# Antibody edits at an acidic helix of DNA damage-inducible protein I

This site on DNA damage-inducible protein I from Pseudomonadota poses a mixed chemical problem. Acidic and polar side chains, which need partners when buried, lie beside hydrophobic ones on a largely helical surface. All structures and outcomes here are computed, and none is measured.

Target: MRVEITVAKTQTLPPGALDALAEELTRRLNEHFPDDEAHVSVRYASANNLTVMGKGKEAREQVSHILQETWESADDWFPQ

Starting Fv: VH: QITLKESGPTLVKPTQTLTLTCTFSGFYLGFFKYIISWIRQPPGKALEWLASISDDDDKSYNPSLKSRLTVTKDTSKNQVVLTMTNMDPVDTATYYCARQLGKYFGYWGQGTLVTVSS VL: DIQMTQSPSSLSTSVGDRVTITCRASQDIDYYLAWYQQKPGKAPKLLIYDASFRQSGVASRFSGSGSGTDFTFTISSLQPEDVATYFCQQAYSSSATFGQGTKLEIK

Folding the sequences together gives this model.
Amino acid sequence: MRVEITVAKTQTLPPGALDALAEELTRRLNEHFPDDEAHVSVRYASANNLTVMGKGKEAREQVSHILQETWESADDWFPQ
Amino acid sequence: QITLKESGPTLVKPTQTLTLTCTFSGFYLGFFKYIISWIRQPPGKALEWLASISDDDDKSYNPSLKSRLTVTKDTSKNQVVLTMTNMDPVDTATYYCARQLGKYFGYWGQGTLVTVSS
Amino acid sequence: DIQMTQSPSSLSTSVGDRVTITCRASQDIDYYLAWYQQKPGKAPKLLIYDASFRQSGVASRFSGSGSGTDFTFTISSLQPEDVATYFCQQAYSSSATFGQGTKLEIK
């Protein structure tokens, strides 16, 4: 499955945060979907967006949940 | 860092209206919509969900209590307010606000004990 | 209204032991189940979501399994800091409901 995330350029994130997010989200998605290897890209753009390709709508909801948990638990995978 | 904190009276008399405020901070509103929920726990008993409100002002209420509950928000203050009418001693509980993480309660305030007695 | 029934209501066991707690739903809830830990005087902490997935930062000794109506929470090797009450919660309906809790003690 392919997961593409854009983060609005107006957000101020620490250096390396997007790469760390991509790595951690890949790990969590591979645990959640063991039969479908995850390929995650994260970049800045004009707006926040999540696109999930190669899966149905239920998987998108699960990916969105996992992204929210990952985003909001940054202290666990991106400690300062 | 996501934080939530409950504030309001710790003692109310039977028949009075309880008003509790949840003050929250530490999450970006632009990526994930937030849902703030109120949950209570009587001493030694199970948790009970009361109400939820989203950033786009969608509200939901526990059906068994909905005639007594109102949830509102003040986005300028990062606050959600719960009002519960006609309090009774059986409503004595610790009241929590929580932020939903998907379908689950991922972040909780410390809780506030509200005692209902004469 | 979806009832969640936990078993046992209390449990006393030794450090290093395997702990098993069960939760039964009054109807099929698919996999929409969470497990929480609550220490005395503290708010609940989410440990397990979607029946089997650990929250970030949760120790690997905690696990969950099940689907439908029958769910299991396991601590593979009990530690002193695991003394707490554990609750399940269904997220199948918009009206979340919780199990009554299992009080875990060390003895």
């Amino acid at each position: 499955m392919r997961v593409e995330i854009t983060v609005a350029k107006t957000q101020t994130l620490p250096p390396g945060a997007l790469d760390a997010l991509a790595e951690e989200l890949t790990r969590r998605l591979n645990e959640h979907f063991p039969d479908d290897e995850a390929h995650v890209s994260v970049r800045y753009a004009s707006a926040n967006n999540l696109t999930v390709m190669g899966k149905g709508k239920e998987a998108r909801e699960q990916v969105s949940h996992i992204l929210q948990e990952t985003w909001e638990s940054a202290d666990d995978w991106f400690p300062q | 860092q996501i934080t939530l904190k409950e504030s309001g009276p710790t003692l109310v008399k039977p028949t009075q209206t309880l008003t509790l405020t949840c003050t929250f901070s530490g999450f970006y509103l632009g990526f994930f919509k937030y849902i703030i929920s109120w949950i209570r726990q009587p001493p030694g008993k199970a948790l009970e969900w009361l109400a939820s409100i989203s950033d786009d002002d969608d509200k939901s209420y526990n059906p068994s209590l909905k005639s007594r509950l109102t949830v509102t928000k003040d986005t300028s203050k990062n606050q959600v307010v719960l009002t519960m009418t006609n309090m009774d001693p059986v409503d004595t509980a610790t009241y929590y606000c929580a932020r939903q993480l998907g379908k689950y309660f991922g972040y909780w305030g410390q809780g506030t004990l509200v005692t209902v007695s004469s | 209204d979806i009832q969640m029934t936990q078993s046992p209501s209390s449990l006393s066991t030794s450090v290093g032991d395997r702990v098993t707690i069960t939760c039964r739903a009054s109807q099929d809830i698919d996999y929409y189940l969470a497990w929480y830990q609550q220490k005395p005087g503290k708010a609940p902490k989410l440990l397990i979501y979607d029946a089997s997935f650990r929250q970030s930062g949760v120790a690997s000794r905690f696990s969950g399994s099940g689907s439908g109506t029958d769910f299991t929470f396991t601590i593979s090797s009990l530690q002193p800091e695991d003394v707490a009450t554990y609750f399940c919660q269904q997220a199948y309906s918009s009206s979340a409901t919780f199990g009554q809790g299992t009080k875990l003690e060390i003895k």

Numbering is sequential along each chain. Antibody residues are marked heavy or light, and unmarked residues are the target's. Each round edits the template, the best design so far.

## Round 1: heavy F32M, light F53T

Heavy F32 rests against L67, Q68 and W71, and light F53 against H32. The predicted effect is negative, so the template stays. The variant cannot be placed reliably, which leaves lost aromatic packing as only a possible cause.

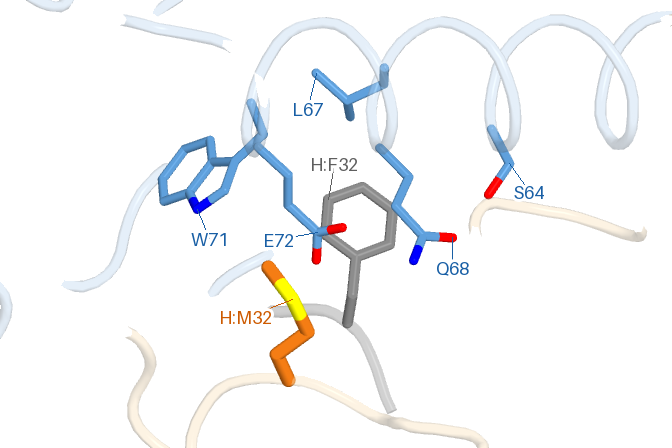
Heavy F32M is overlaid on the template's pose near L67, Q68 and W71, with the old side chain gray, the new orange and target residues blue. Each close-up shows one of several predicted models, with close polar atoms joined by dashes; the text counts only contacts that most of the models share.

## Round 2: heavy L101E, heavy Y107H

Heavy L101 lies along H65, Q68 and E69, while heavy Y107 contacts E72 and hydrogen-bonds to its backbone. The modelled interaction gets weaker, and both edits are dropped. The glutamate still reaches H65 and Q68 but sits near E72, suggesting charge repulsion. The histidine only grazes E72.

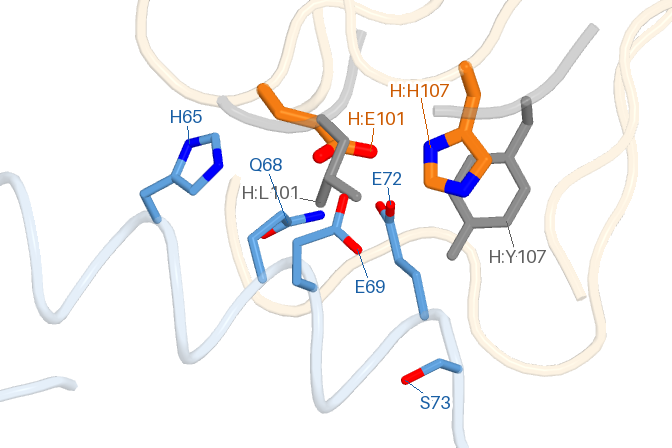
Heavy L101E and heavy Y107H appear beside H65, Q68, E69 and E72.

## Round 3: heavy Y107R, light F53T

Heavy Y107 bonds to the E72 backbone, and light F53 touches H32. Predicted binding is about the same, and the template stands. Arginine preserves the backbone bond, while threonine keeps H32 and hydrogen-bonds to Q62, so neither ring seems essential.

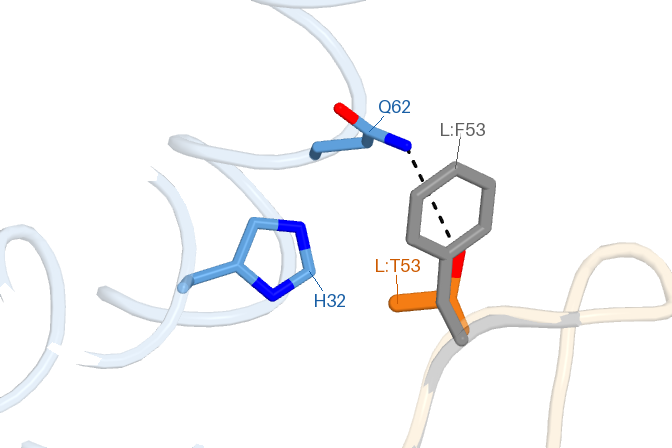
Light F53T appears with H32 and Q62, the template overlaid on the new pose.

## Round 4: heavy G102Y, heavy Y104S

Heavy G102 skims H65 and Q68, and heavy Y104 leans on H65. The predicted effect is neutral, and neither edit is kept. The new tyrosine hydrogen-bonds to E61 and, through its backbone, Q68. The serine lets go of H65, so gains and losses may cancel.

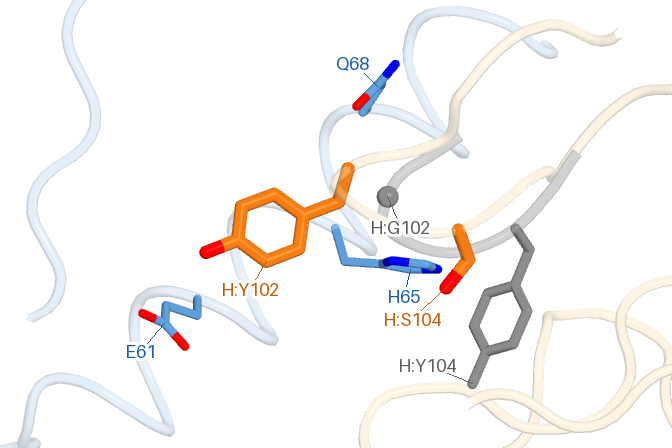
Heavy G102Y and heavy Y104S are drawn with E61, H65 and Q68.

## Round 5: heavy Y28F, heavy F31L

Heavy Y28 touches W71, while heavy F31 nestles among I5, N48, L67 and W71. The modelled interaction holds steady, and the template remains. Heavy F28 has no lasting contact and the leucine retains only N48 and W71, though heavy Y107 gains a bond to E72. The lost packing appears dispensable or compensated.

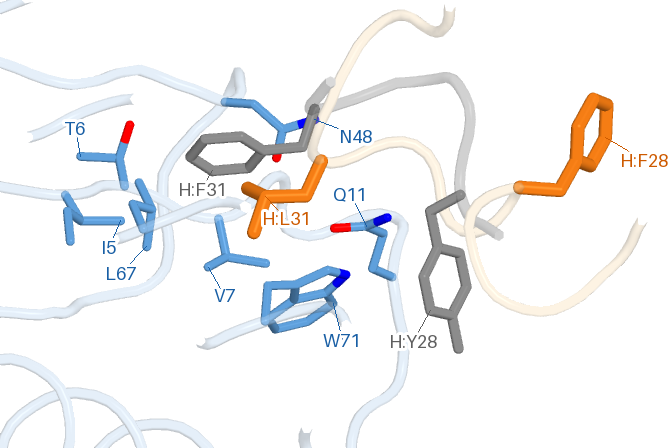
Heavy Y28F and heavy F31L appear near I5, N48, L67 and W71.

## Round 6: heavy Y104L, light S56T

Heavy Y104 contacts H65, and light S56 hydrogen-bonds to R28, D76 and E69. With little predicted change, the edits are set aside. Leucine hardly reaches H65, and threonine bonds only to E69. New bonds from heavy Y28 to W71 and light Y32 to E61 may compensate.

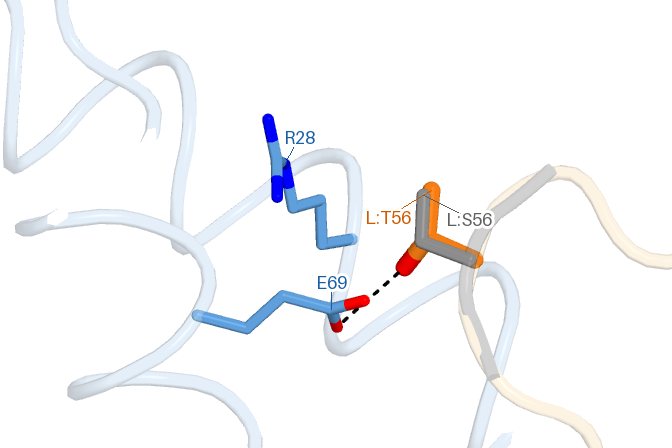
Light S56T appears with R28 and E69, the template overlaid on the new pose.

## Round 7: heavy F32N, heavy Y107R

Heavy F32 covers L67, Q68 and W71, and heavy Y107 engages E72. The predicted effect is neutral, leaving the template in place. Both new residues only brush the target, but the pose shifts, bringing heavy F27 against A74 and Q80 and heavy L29 against A17. This rearrangement may mask the lost packing.

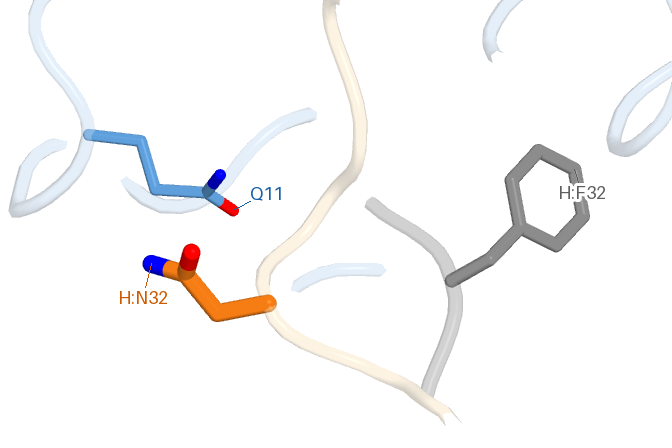
Heavy F32N appears near Q11, the template overlaid on the new pose.

## Round 8: heavy L101K, light Y31N

Heavy L101 contacts H65, Q68 and E69, and light Y31 hydrogen-bonds to Q62. The pair is predicted to diminish binding sharply and is discarded. No dependable pose emerges to explain why, but adding positive charge near acidic residues evidently guarantees no benefit.

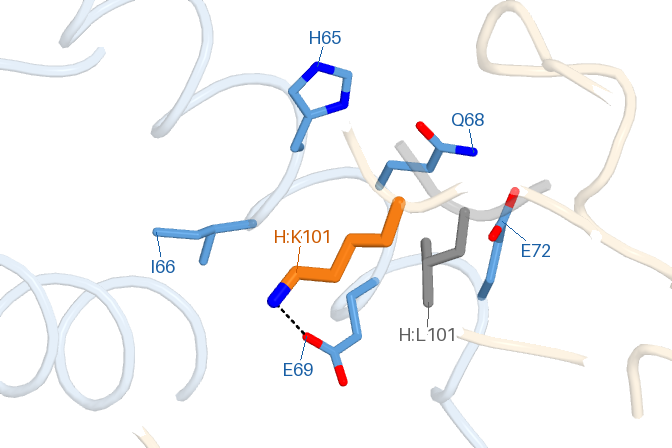
Heavy L101K is drawn with H65, Q68, E69 and E72.

## Round 9: heavy F31L, heavy S60Y

Heavy F31 touches I5, N48, L67 and W71, whereas heavy S60 has no stable target contact. Modelled binding scarcely changes, and the template is retained. Leucine meets I5, V7, N48 and L67, plausibly serving the same hydrophobic role. The tyrosine finds no steady partner.

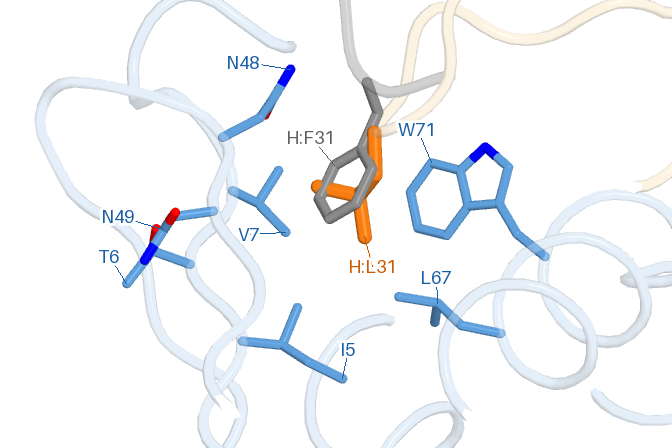
Heavy F31L appears among I5, V7, N48, L67 and W71.

## Round 10: heavy F32V, heavy L101N

Heavy F32 and heavy L101 together cover H65, L67, Q68, E69 and W71. The modelled interaction gets weaker, and neither edit carries forward. The smaller side chains may cover the helix poorly, although the pose is too uncertain to tell.

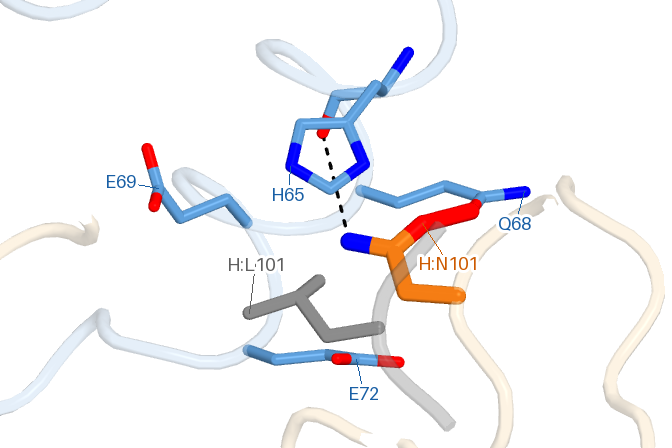
Heavy L101N is shown beside H65, Q68, E69 and E72.

## Round 11: heavy G102Q, light Y31S

Heavy G102 grazes H65 and Q68, and light Y31 bonds to Q62. The predicted effect is strongly positive, and this variant becomes the template. Glutamine fits against S64 and H65 and hydrogen-bonds to S64 and Q68, while the serine makes no lasting contact. Filling the space beside the helix with matching polar groups is a likely reason, though the edits are not tested separately.

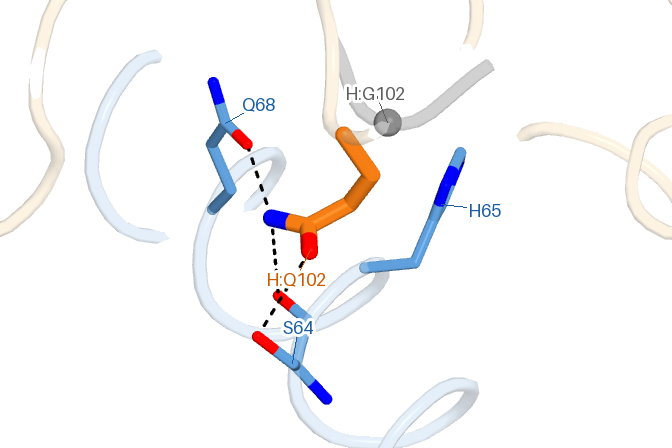
Heavy G102Q is shown beside S64, H65 and Q68.

## Round 12: heavy G30P, light S56Y

Through their backbones, heavy G30 bonds to N48 and light S56 to E69. The pair is predicted to boost binding and joins the template. Tyrosine keeps the E69 bond, lies against R27 and R28, and hydrogen-bonds to R27. Proline only brushes Q11, N48 and W71. Wider coverage by the ring, a stiffer loop from proline, or both could contribute.

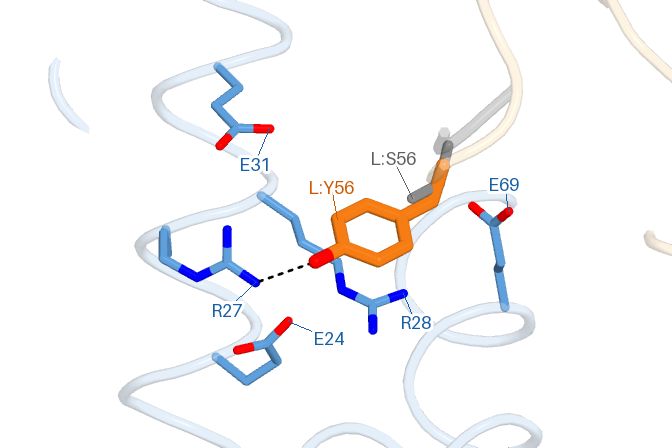
Light S56Y appears with R27, R28 and E69.

## Round 13: heavy F31L, light S31Y

Heavy F31 now contacts I5, N48, N49, L67 and W71, while light S31 has no steady partner. The predicted effect is neutral, so the template stays. The restored tyrosine meets E58 and hydrogen-bonds to E61, perhaps offsetting the leucine's retreat to N48 and N49.

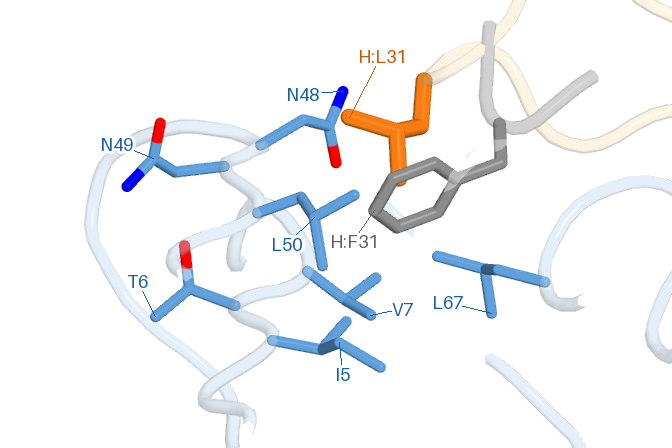
Heavy F31L is drawn with I5, N48, N49 and L67.

## Round 14: light S31Y, light F53Q

Light S31 lacks a stable contact, and light F53 rests on H32 and Q62. The modelled interaction gets stronger, and both edits enter the template. Tyrosine again engages E58 and E61, glutamine keeps the ring's contacts while hydrogen-bonding to H32, and light Y32 gains a bond to K57. These polar pairings probably help, this time with heavy F31 intact.

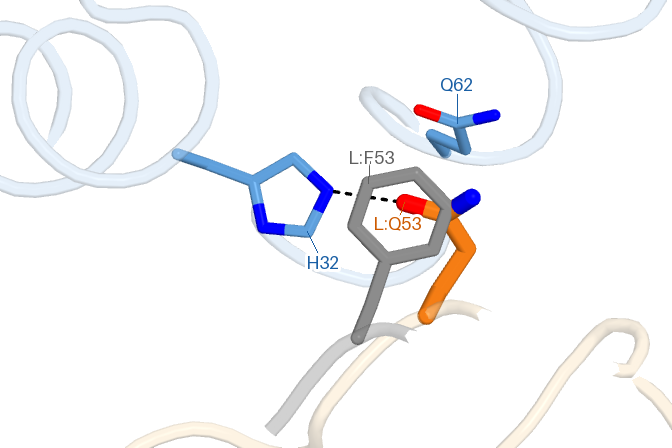
Light F53Q appears beside H32 and Q62.

## Round 15: heavy F32N, heavy L101T

Heavy F32 lies on S64, L67 and Q68, and heavy L101 on H65, Q68 and E69. The predicted effect is strongly negative, and the edits are dropped. Asparagine disengages, while threonine touches H65 and Q68 and hydrogen-bonds to E72. Backbone bonds from heavy L29 to W71 and heavy F31 to N48 also vanish. The new bond apparently cannot repay these losses.

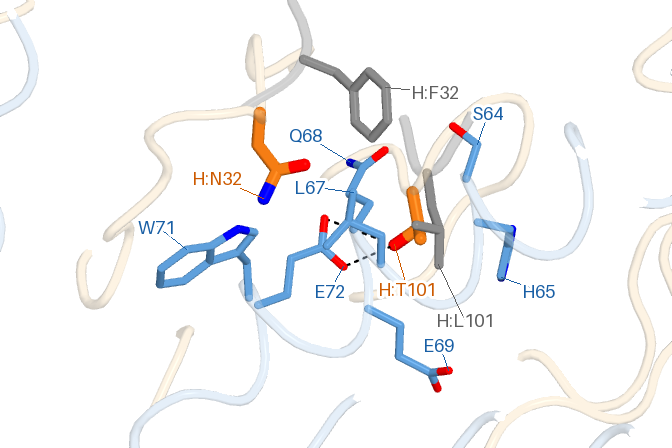
Heavy F32N and heavy L101T appear with S64, H65, L67, Q68 and E72.

## Round 16: heavy L29N, heavy F31L

Heavy L29 touches Q11 and bonds through its backbone to W71, while heavy F31 contacts I5, N48, N49, L67 and W71. Predicted binding is essentially unchanged, and the template stands. Asparagine settles against W71 and E72, and leucine keeps most of the ring's packing. Heavy P30 picks up Q11 and W71, possibly making up the difference.

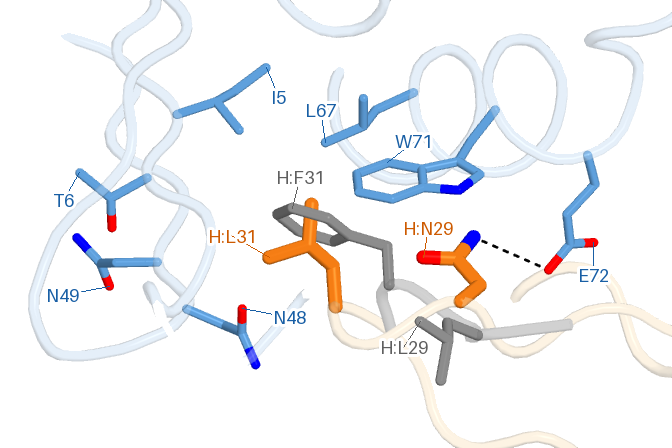
Heavy L29N and heavy F31L appear near N48, N49, L67, W71 and E72.

## The final design and what the target wants

The best design comes from round 14 and is predicted to bind far more strongly than the start. It carries heavy G30P, heavy G102Q, light F53Q and light S56Y, with light Y31 restored.

Final Fv: VH: QITLKESGPTLVKPTQTLTLTCTFSGFYLPFFKYIISWIRQPPGKALEWLASISDDDDKSYNPSLKSRLTVTKDTSKNQVVLTMTNMDPVDTATYYCARQLQKYFGYWGQGTLVTVSS VL: DIQMTQSPSSLSTSVGDRVTITCRASQDIDYYLAWYQQKPGKAPKLLIYDASQRQYGVASRFSGSGSGTDFTFTISSLQPEDVATYFCQQAYSSSATFGQGTKLEIK

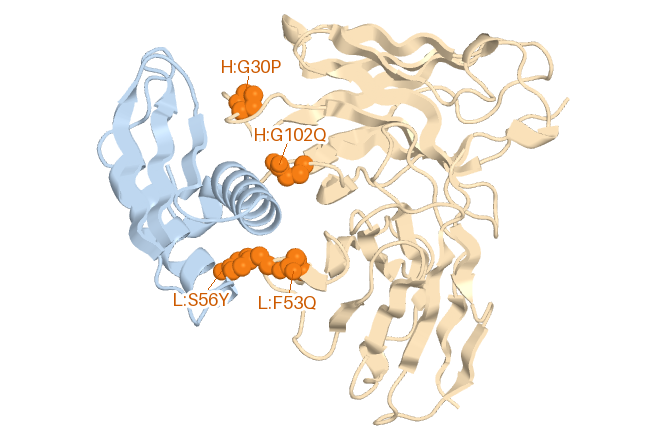
The final complex shows the target in pale blue and the binder in pale orange, with side chains that differ from the start as orange spheres.

The predictions favor hydrophobic packing along the helix from S64 to W71, supplied by heavy F31, heavy F32 and heavy L101. Heavy position 31 also accepts leucine. Polar partners complete this core, with heavy Q102 bonding to Q68 and heavy R99, never edited, forming a salt bridge with E72.

Around the core, the predictions favor side chains that both pack and hydrogen-bond: light Y31 at E58 and E61, light Q53 at H32, and light Y56 at R27 and R28. Edits come in pairs, so individual contributions, including that of heavy P30, remain uncertain.

The models argue against charged or small polar residues at heavy 101, since every pair containing one fares worse. Replacing heavy F32 is also risky, breaking even only where the pose shifts. On this acidic surface, the predicted gains come with uncharged side chains that add hydrogen bonds and leave the hydrophobic core intact.